A minibinder against a Rhodohalobacter CHRD domain

The starting design was a helical minibinder of 72 residues, lying across strands and loops of a CHRD domain-containing protein from Rhodohalobacter. All structures and binding outcomes here were computed predictions; none came from an experiment.

Target sequence: MSINRNQKQGRSDMKSYVITIILFVACFANVEAQQKHSVIMTGLDVVPDVHTPASGGGEAWVESDTLYVRLKFENLQAPYYTSNIHYGEEGENGNPIYKLTPSLSEDHLSGTFDPENNKFALSDAMKEAFENGNLYITIASEQHQRGELRGQIDGF

Starting binder sequence: MTPEERREKRIERYFRLLGRLPYLYKYGSDNFLRIFFPNPDTAREFLEFFRKHSRNKEFAKEIEEELEKIVQ

In silico complex, binder last:
């Protein structure tokens, strides 16, 4: 008379343990943080170098083969012109790949780049370049149309 | 890359930044460190690097104090 009760209790315990494992896996997936990488942009990183009071920088990170960028810049010597992601090692110039979209101050000498508007698909070649630190960002002004600020994007 | 290899590459970047600090301190934006390091975790890593490699620099105290504010 008691044997059937023990079997039903055993099945209930196994269902409970399965739910615990599923929740544990979901917690790990939800807690895995994306490593965010500093982007440090100066005029001295431009090739050839630019002497400017401007500074720029922020963070870049990858989620699901998409590169996200959050930047700020201040004190351009002339109004903002354009900003791009390029291929290239530090000290070398390379081709532009993507154009960034800023939110500008009224005088256009400062601004921000929100990741919601600055997300970029990574090809295999771009992912390799990101991981090796061979992508870079430029911020150009009307006085420095090839770039006033530059910073490498590092996947390390 | 291992975590150690990644950190060594970041340290190479930090040495380049260290060489730029005299220029940035004299001519750059007042808040350039907050622009460079909005993330407290990366700021903390650079602060640890900076304490090791720049203790006797004339601007080191001010830079260290600003980094400490960011990491808090």
């Amino acid at each position: 008379m008691s044997i059937n009760r023990n079997q039903k209790q055993g099945r209930s315990d196994m269902k409970s343990y399965v739910i615990t494992i599923i929740l544990f896996v979901a917690c790990f997936a939800n807690v895995e943080a994306q490593q965010k990488h500093s982007v440090i942009m100066t005029g001295l990183d431009v090739v050839p170098d630019v002497h400017t009071p401007a500074s720029g920088g922020g963070e870049a990170w990858v989620e699901s083969d998409t590169l996200y960028v959050r930047l700020k810049f201040e004190n351009l010597q002339a109004p903002y012109y354009t900003s791009n992601i390029h291929y290239g090692e530090e000290g070398e110039n390379g081709n532009p790949i993507y154009k960034l979209t800023p939110s500008l101050s009224e005088d256009h000498l400062s601004g921000t780049f929100d990741p919601e508007n600055n997300k970029f698909a990574l090809s295999d070649a771009m992912k390799e370049a990101f991981e090796n630190g061979n992508l870079y960002i430029t911020i150009a002004s009307e006085q420095h149309q090839r770039g006033e600020l530059r910073g490498q994007i590092d996947g390390f | 890359m291992t975590p150690e290899e990644r950190r060594e590459k970041r340290i190479e970047r930090y040495f380049r930044l260290l060489g730029r600090l005299p220029y940035l301190y004299k001519y750059g934006s007042d808040n350039f460190l907050r622009i460079f390091f909005p993330n407290p975790d990366t700021a903390r890593e650079f602060l640890e690097f900076f304490r090791k490699h720049s203790r006797n620099k004339e601007f080191a105290k001010e830079i260290e104090e600003e980094l400490e504010k960011i990491v808090q």

The binder's first helix ran past the target's Phe156, Glu90 and Leu44, while its second helix and the following loop rested on the strands carrying Ile40 and Gly56. Each variant was compared with its parent, the best design up to that point.

We begin with p.Arg13Gln + p.Arg16Glu. Both arginines had formed salt bridges with the target's Glu90, and Arg13 another with Asp154. Introducing the pair gave a steep decline in predicted binding. Gln13 still hydrogen-bonded to Asp154, but Glu16 put a negative charge beside Glu90. Trading attraction for repulsion at this acidic patch probably hurt.

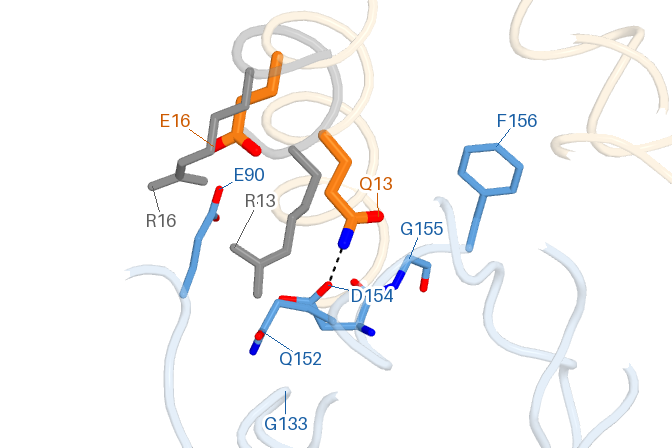
The p.Arg13Gln + p.Arg16Glu sites near target Glu90 and Asp154, with old side chains gray, new ones orange and target residues blue. Throughout, dashed lines are the polar contacts of just the one model drawn; some don't hold up in repeat predictions, and the text doesn't count them.

The mutation p.Phe36Gln replaced a ring that had rested on the target's Ile40 and Gly56. This binder was predicted to bind far less tightly. It could not be placed reliably, which suggested that a polar amide was a poor substitute on that nonpolar surface.

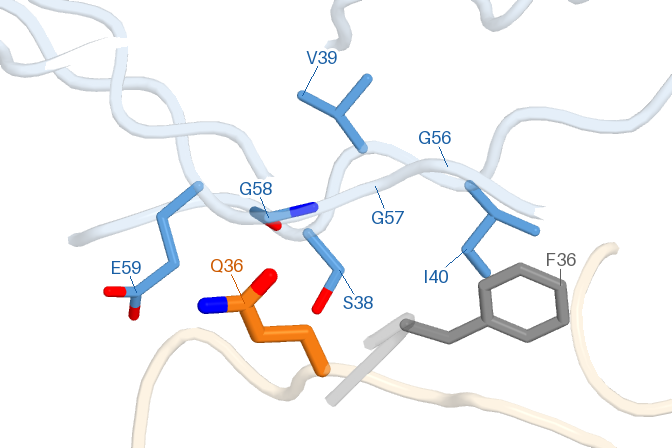
The p.Phe36Gln site by target Ile40 and Gly56, overlaid on the parent's pose.

In p.Arg13Lys + p.Phe36His, the residues exchanged were the arginine bridging target Glu90 and Asp154 and the ring against Ile40. The modelled complex appeared much less stable than the parent's, and its arrangement was uncertain. Lysine kept the charge and histidine kept a ring, but histidine's polarity or lysine's fewer hydrogen-bond donors could have been costly.

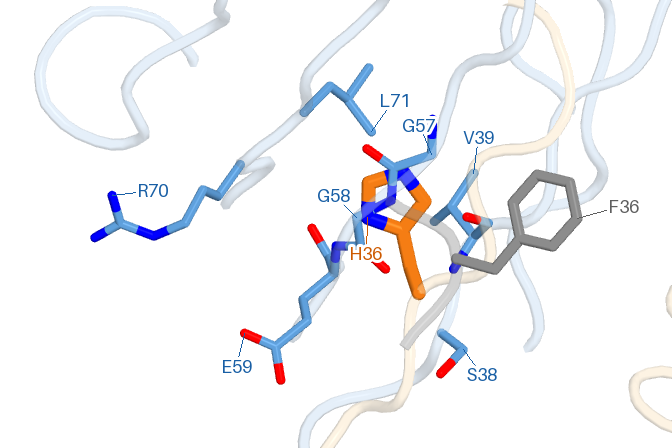
The p.Phe36His site near target Val39 and Gly57, overlaid on the parent's pose.

Next came p.Lys9Met + p.Phe36Val, at residues that had touched the target's Phe156 and Ile40, respectively. Binding was expected to be far poorer. The binder shifted, with Met9 only grazing Glu90 and Asp154, and Val36 reaching Ile40 but not Gly56. Valine may have been too short, though it was not tested alone.

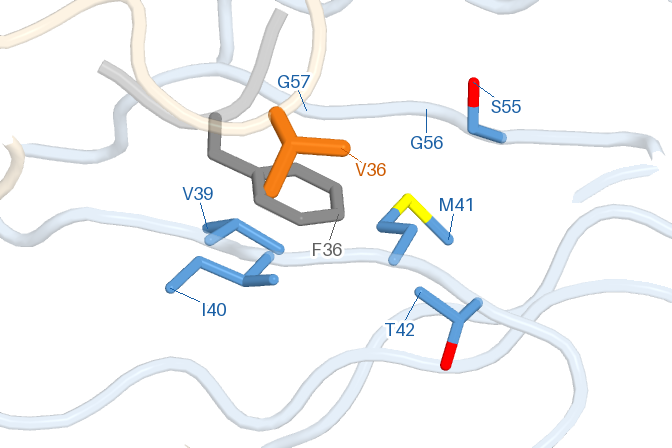
The p.Phe36Val site with target Ile40, Ser55 and Gly56.

The mutation p.Ile35Val trimmed a residue that had lain across the target's Ser55 to Gly57, Lys72 and Glu74. The predicted outcome was a loss. Valine kept most of those neighbors but lost Gly57 and a backbone hydrogen bond to Gly58. Isoleucine's extra carbon apparently helped seat the helix on this glycine-rich strand.

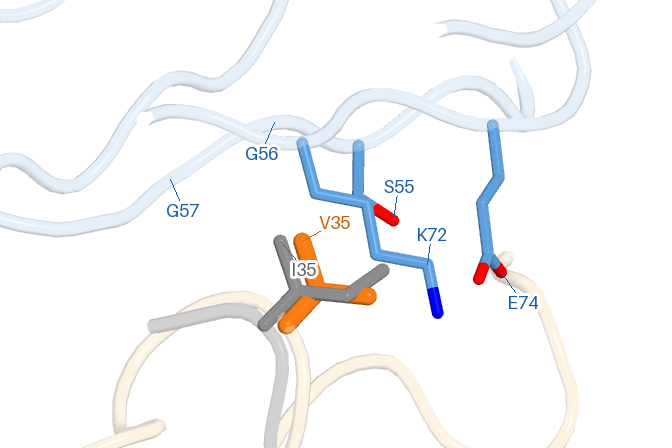
The p.Ile35Val site with target Gly56, Gly57, Lys72 and Glu74.

With p.Leu17Thr + p.Asn39Gln, the changes fell on a leucine touching target Ile40 and an asparagine hydrogen-bonded to Glu59. Predicted binding deteriorated. Thr17 still met Ile40, and Gln39 lay against Glu59 without the hydrogen bond. Either the longer amide or the smaller, more polar threonine could have been responsible.

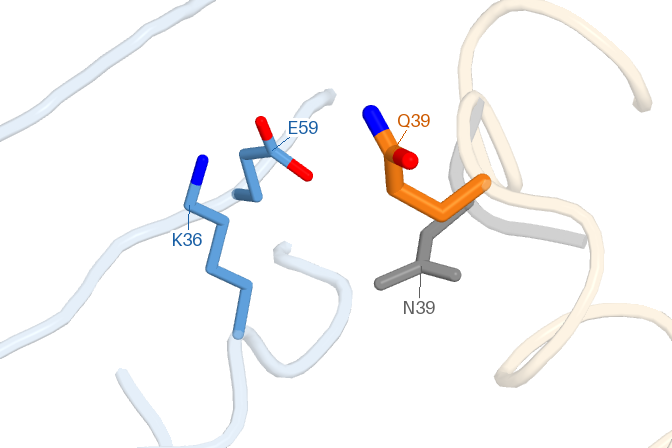
The p.Asn39Gln site with target Lys36 and Glu59.

The variant p.Glu8Ala + p.Phe36Leu altered a glutamate with no lasting target contact and the ring on target Ile40 and Gly56. It brought an improvement in predicted binding and became the parent. Leu36 sat against Ile40 and Ser55, and the binder shifted, letting its Arg16 pair with the target's Asp45. Leucine may have fitted better, although alanine's preference for helices could also have contributed.

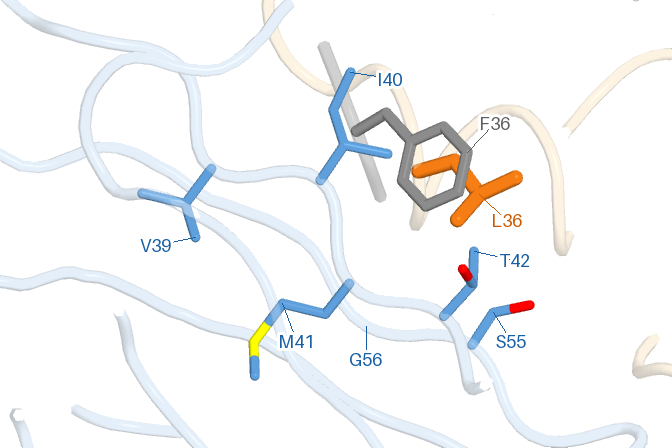
The p.Phe36Leu site with target Ile40, Ser55 and Gly56.

Then p.Tyr14Phe + p.Leu36Phe changed a tyrosine with no steady partner and the leucine on target Ile40 and Ser55. The binder was predicted to hold far less tightly, with no dependable pose. Since Phe36 had worked in the starting design, its return alone was not an obvious explanation; losing the tyrosine hydroxyl may also have mattered.

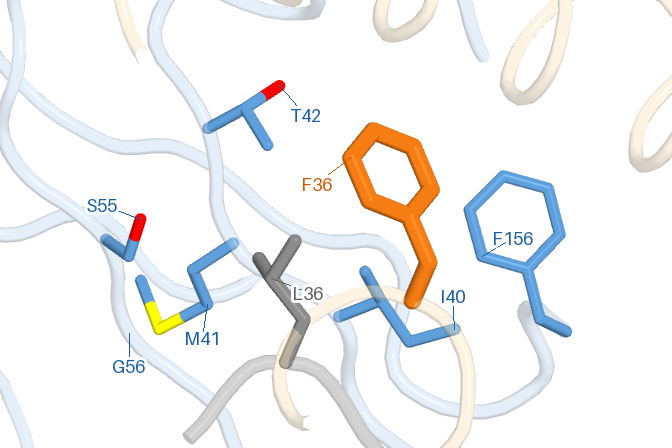
The p.Leu36Phe site by target Ile40 and Ser55, overlaid on the parent's pose.

In p.Arg13Glu + p.Leu17Ile, the arginine had been paired with target Glu90, while the leucine had only brushed Thr42 and Leu44. The computed complex appeared far less stable. No trustworthy pose emerged, but reversing a charge beside Glu90 seemed a likelier cause than the conservative isoleucine.

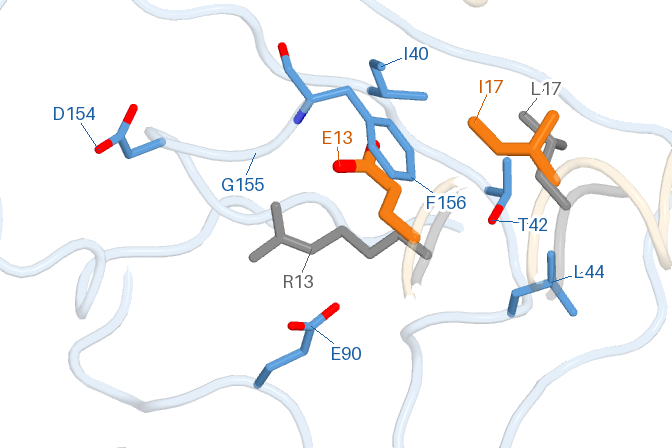
The p.Arg13Glu + p.Leu17Ile sites near target Glu90, Asp154 and Leu44, overlaid on the parent's pose.

The pair p.Tyr27Ile + p.Gly28His lay at the end of the first helix, where Tyr27 had made a backbone hydrogen bond with target Asn75 and Gly28 had skimmed Pro53 and Asn75. Binding was expected to be much poorer. Both new residues met Pro53, and His28 hydrogen-bonded to the target backbone, but the binder moved and its Arg16 lost Asp45. The turn may have needed glycine's flexibility.

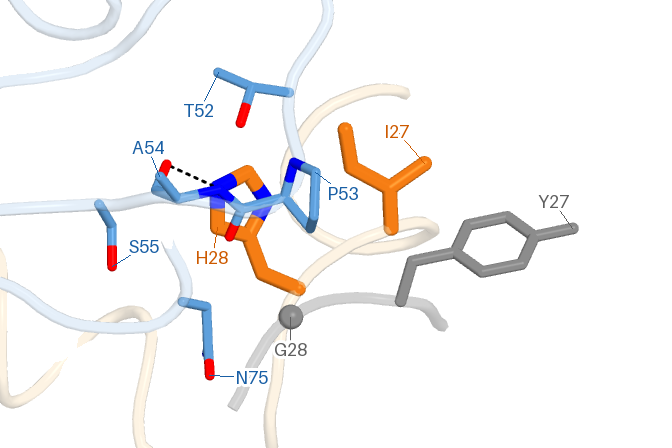
The p.Tyr27Ile + p.Gly28His sites with target Pro53, Ala54 and Asn75.

In the same loop, p.Ser29Lys replaced a serine that had hydrogen-bonded to the target's Glu74. The calculated result was a loss. Lysine lay against Asn75 without forming a salt bridge to Glu74, and the binder's Tyr27 lost its bond to Asn75. A short hydroxyl apparently suited this spot better than a long, charged chain.

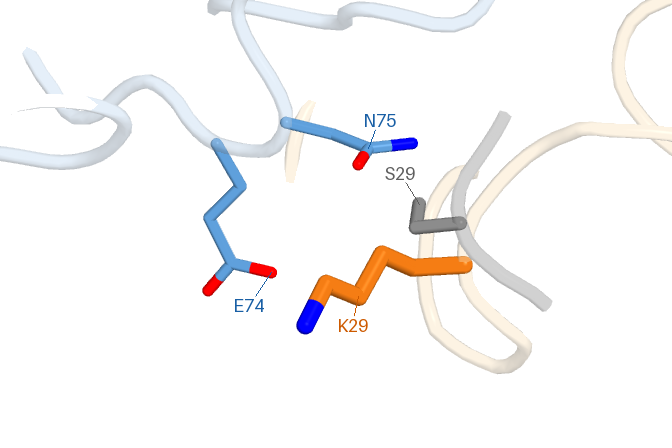
The p.Ser29Lys site with target Glu74 and Asn75.

The variant p.Tyr14Trp + p.Phe32Val involved a tyrosine without steady contact and a phenylalanine that just reached target Ser55. Predicted binding persisted essentially unchanged, and the parent was kept. Trp14 grazed Ile40 and Val32 grazed Ser55, consistent with both being peripheral, although opposing effects could have cancelled.

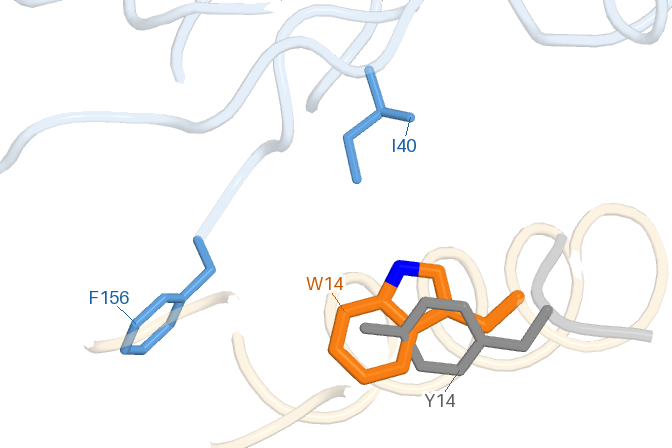
The p.Tyr14Trp site with target Ile40 and Phe156.

With p.Ile35Lys + p.Leu36Glu, charges replaced the two side chains covering the target's Ile40, Ser55 and Gly56. The prediction was a sharp decline in binding, and the binder found no convincing position. Burying charged groups there would probably cost their hydration with little in return.

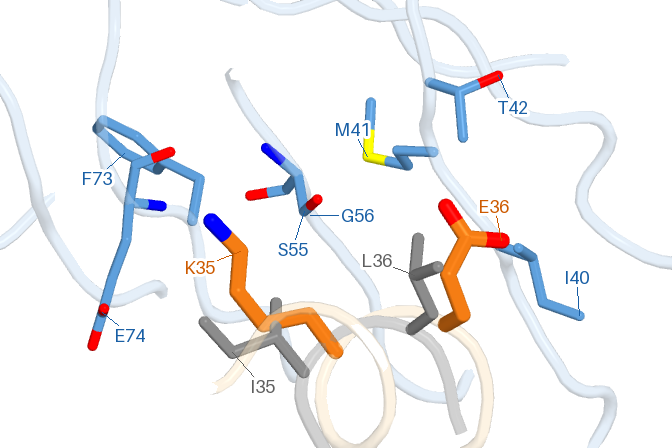
The p.Ile35Lys + p.Leu36Glu sites near target Ile40, Gly56 and Glu74, overlaid on the parent's pose.

The mutation p.Pro38Ala changed a loop proline that had rested on target Gly58. This binder was predicted to bind more tightly and became the parent. Alanine kept that contact, while the neighboring Asn39 gained a hydrogen bond to the backbone of target Lys36 and settled against the target's Ser38 and Glu59. Removing proline's ring may have let the loop adjust.

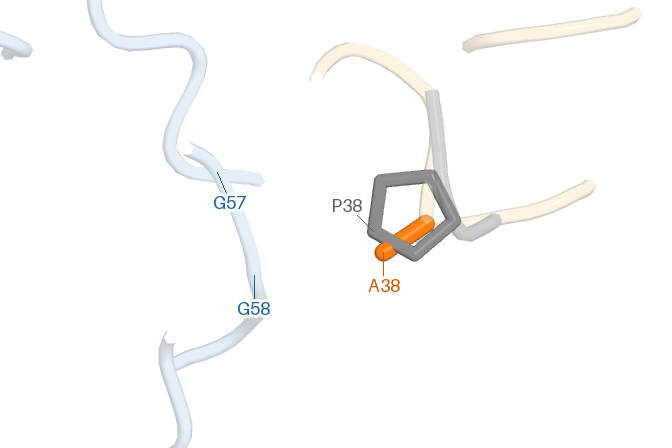
The p.Pro38Ala site with target Gly57 and Gly58.

In the third helix, p.Asp41Glu lengthened a residue that had touched target Phe156. The modelled complex appeared about as stable as the parent's, and the mutation was not kept. Glu41 had no steady partner, suggesting that the original contact had contributed little.

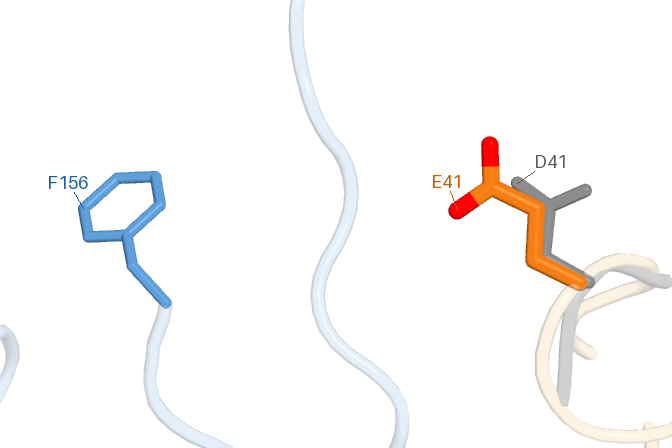
The p.Asp41Glu site with target Phe156.

The combination p.Phe32Val + p.Lys57Ile changed the ring skimming target Ser55 and a loop lysine with no regular target contact. Binding was expected to be better, and this became the parent. Val32 still only skimmed Ser55 and Ile57 had no steady partner, so the contacts did not explain the gain. Val32 had earlier appeared in a neutral pair, but neither mutation was tested alone.

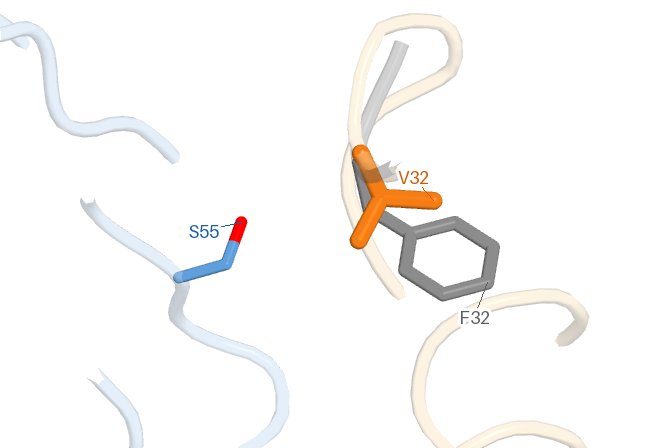
The p.Phe32Val site with target Ser55.

Then p.Leu36Ala shortened the leucine lying on target Ile40 and Ser55. The predicted outcome was a large loss. Alanine still touched Ile40 but no longer Ser55, and the binder's Asn39 lost both its hydrogen bonds to the target. A methyl group was probably too small to fill the space and steady the adjoining loop.

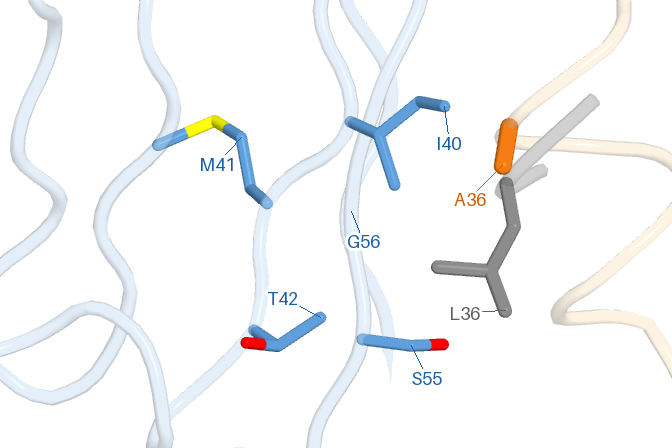
The p.Leu36Ala site with target Ile40 and Ser55.

In p.Phe37Tyr + p.Asn39Arg, the phenylalanine had leaned on target Ile40, and the asparagine had bonded to Lys36 and Glu59. Computed binding deteriorated severely, and the pose was unreliable. Arginine may have been too bulky for asparagine's niche despite the acid nearby, or the added hydroxyl may have been unwelcome beside Ile40.

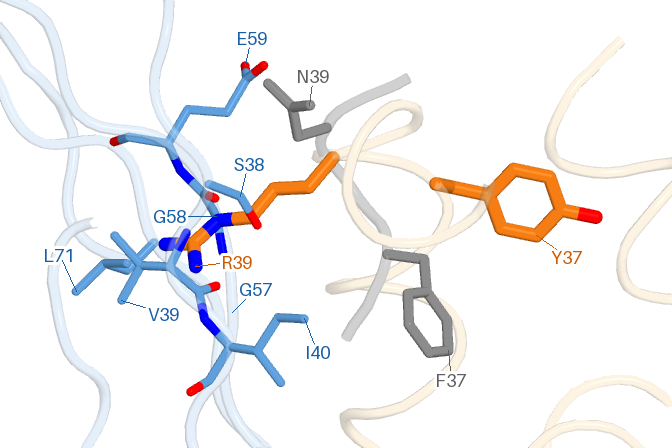
The p.Phe37Tyr + p.Asn39Arg sites near target Ile40 and Glu59, overlaid on the parent's pose.

The variant p.Asn31Ile + p.Phe37Tyr altered an asparagine hydrogen-bonded to target Glu74 and the same ring on Ile40. It produced a marked decline in predicted binding. The binder docked differently, with Ile31 on the target's Ser55 to Gly57 and Tyr37 lacking steady contact. Tyr37 had now appeared in two poor variants, which cast suspicion on it without isolating it.

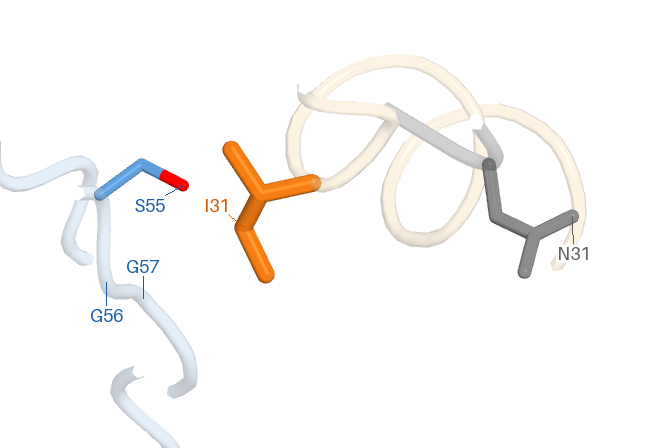
The p.Asn31Ile site with target Ser55, Gly56 and Gly57, the parent overlaid on the new pose.

The best design overall therefore carried p.Glu8Ala + p.Phe32Val + p.Phe36Leu + p.Pro38Ala + p.Lys57Ile. It was predicted to bind far better than the starting design, and its interface was modelled with confidence.

Final binder sequence: MTPEERRAKRIERYFRLLGRLPYLYKYGSDNVLRILFANPDTAREFLEFFRKHSRNIEFAKEIEEELEKIVQ

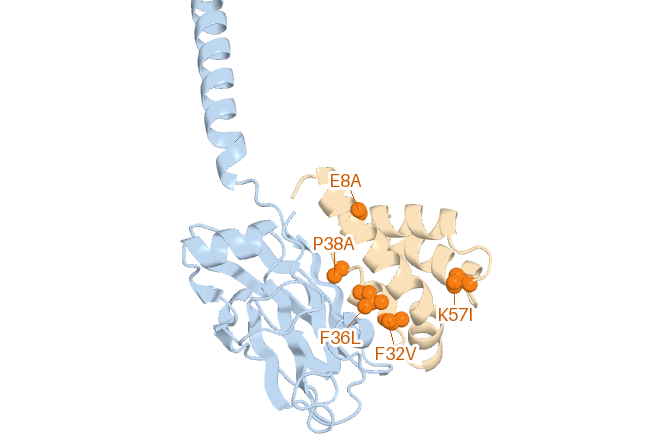
The whole final complex, with the target pale blue, the binder pale orange and side chains that differ from the start as orange spheres.

Taken together, the predictions favored a hydrophobic center at binder positions 35 to 37, covering the target's Ile40, Ser55 and Gly56. Isoleucine did better than valine at 35, leucine featured in the best designs at 36, and phenylalanine was the safer choice at 37. Variants with small, polar or charged residues at 36 all fared badly.

Around that center, the predictions favored arginines at binder positions 13 and 16, facing the target's acidic Glu90 and Asp45, and short polar side chains in the loops: Ser29 and Asn31 for the target's Glu74, and Asn39 for its Glu59 and the backbone of Lys36. Alanine was preferred to proline at binder position 38. The changes to avoid, with the caveat that many were tested only in pairs, were acids near the target's Glu90, longer replacements for the binder's Ser29 or Asn39, and bulk in the turn at its Gly28.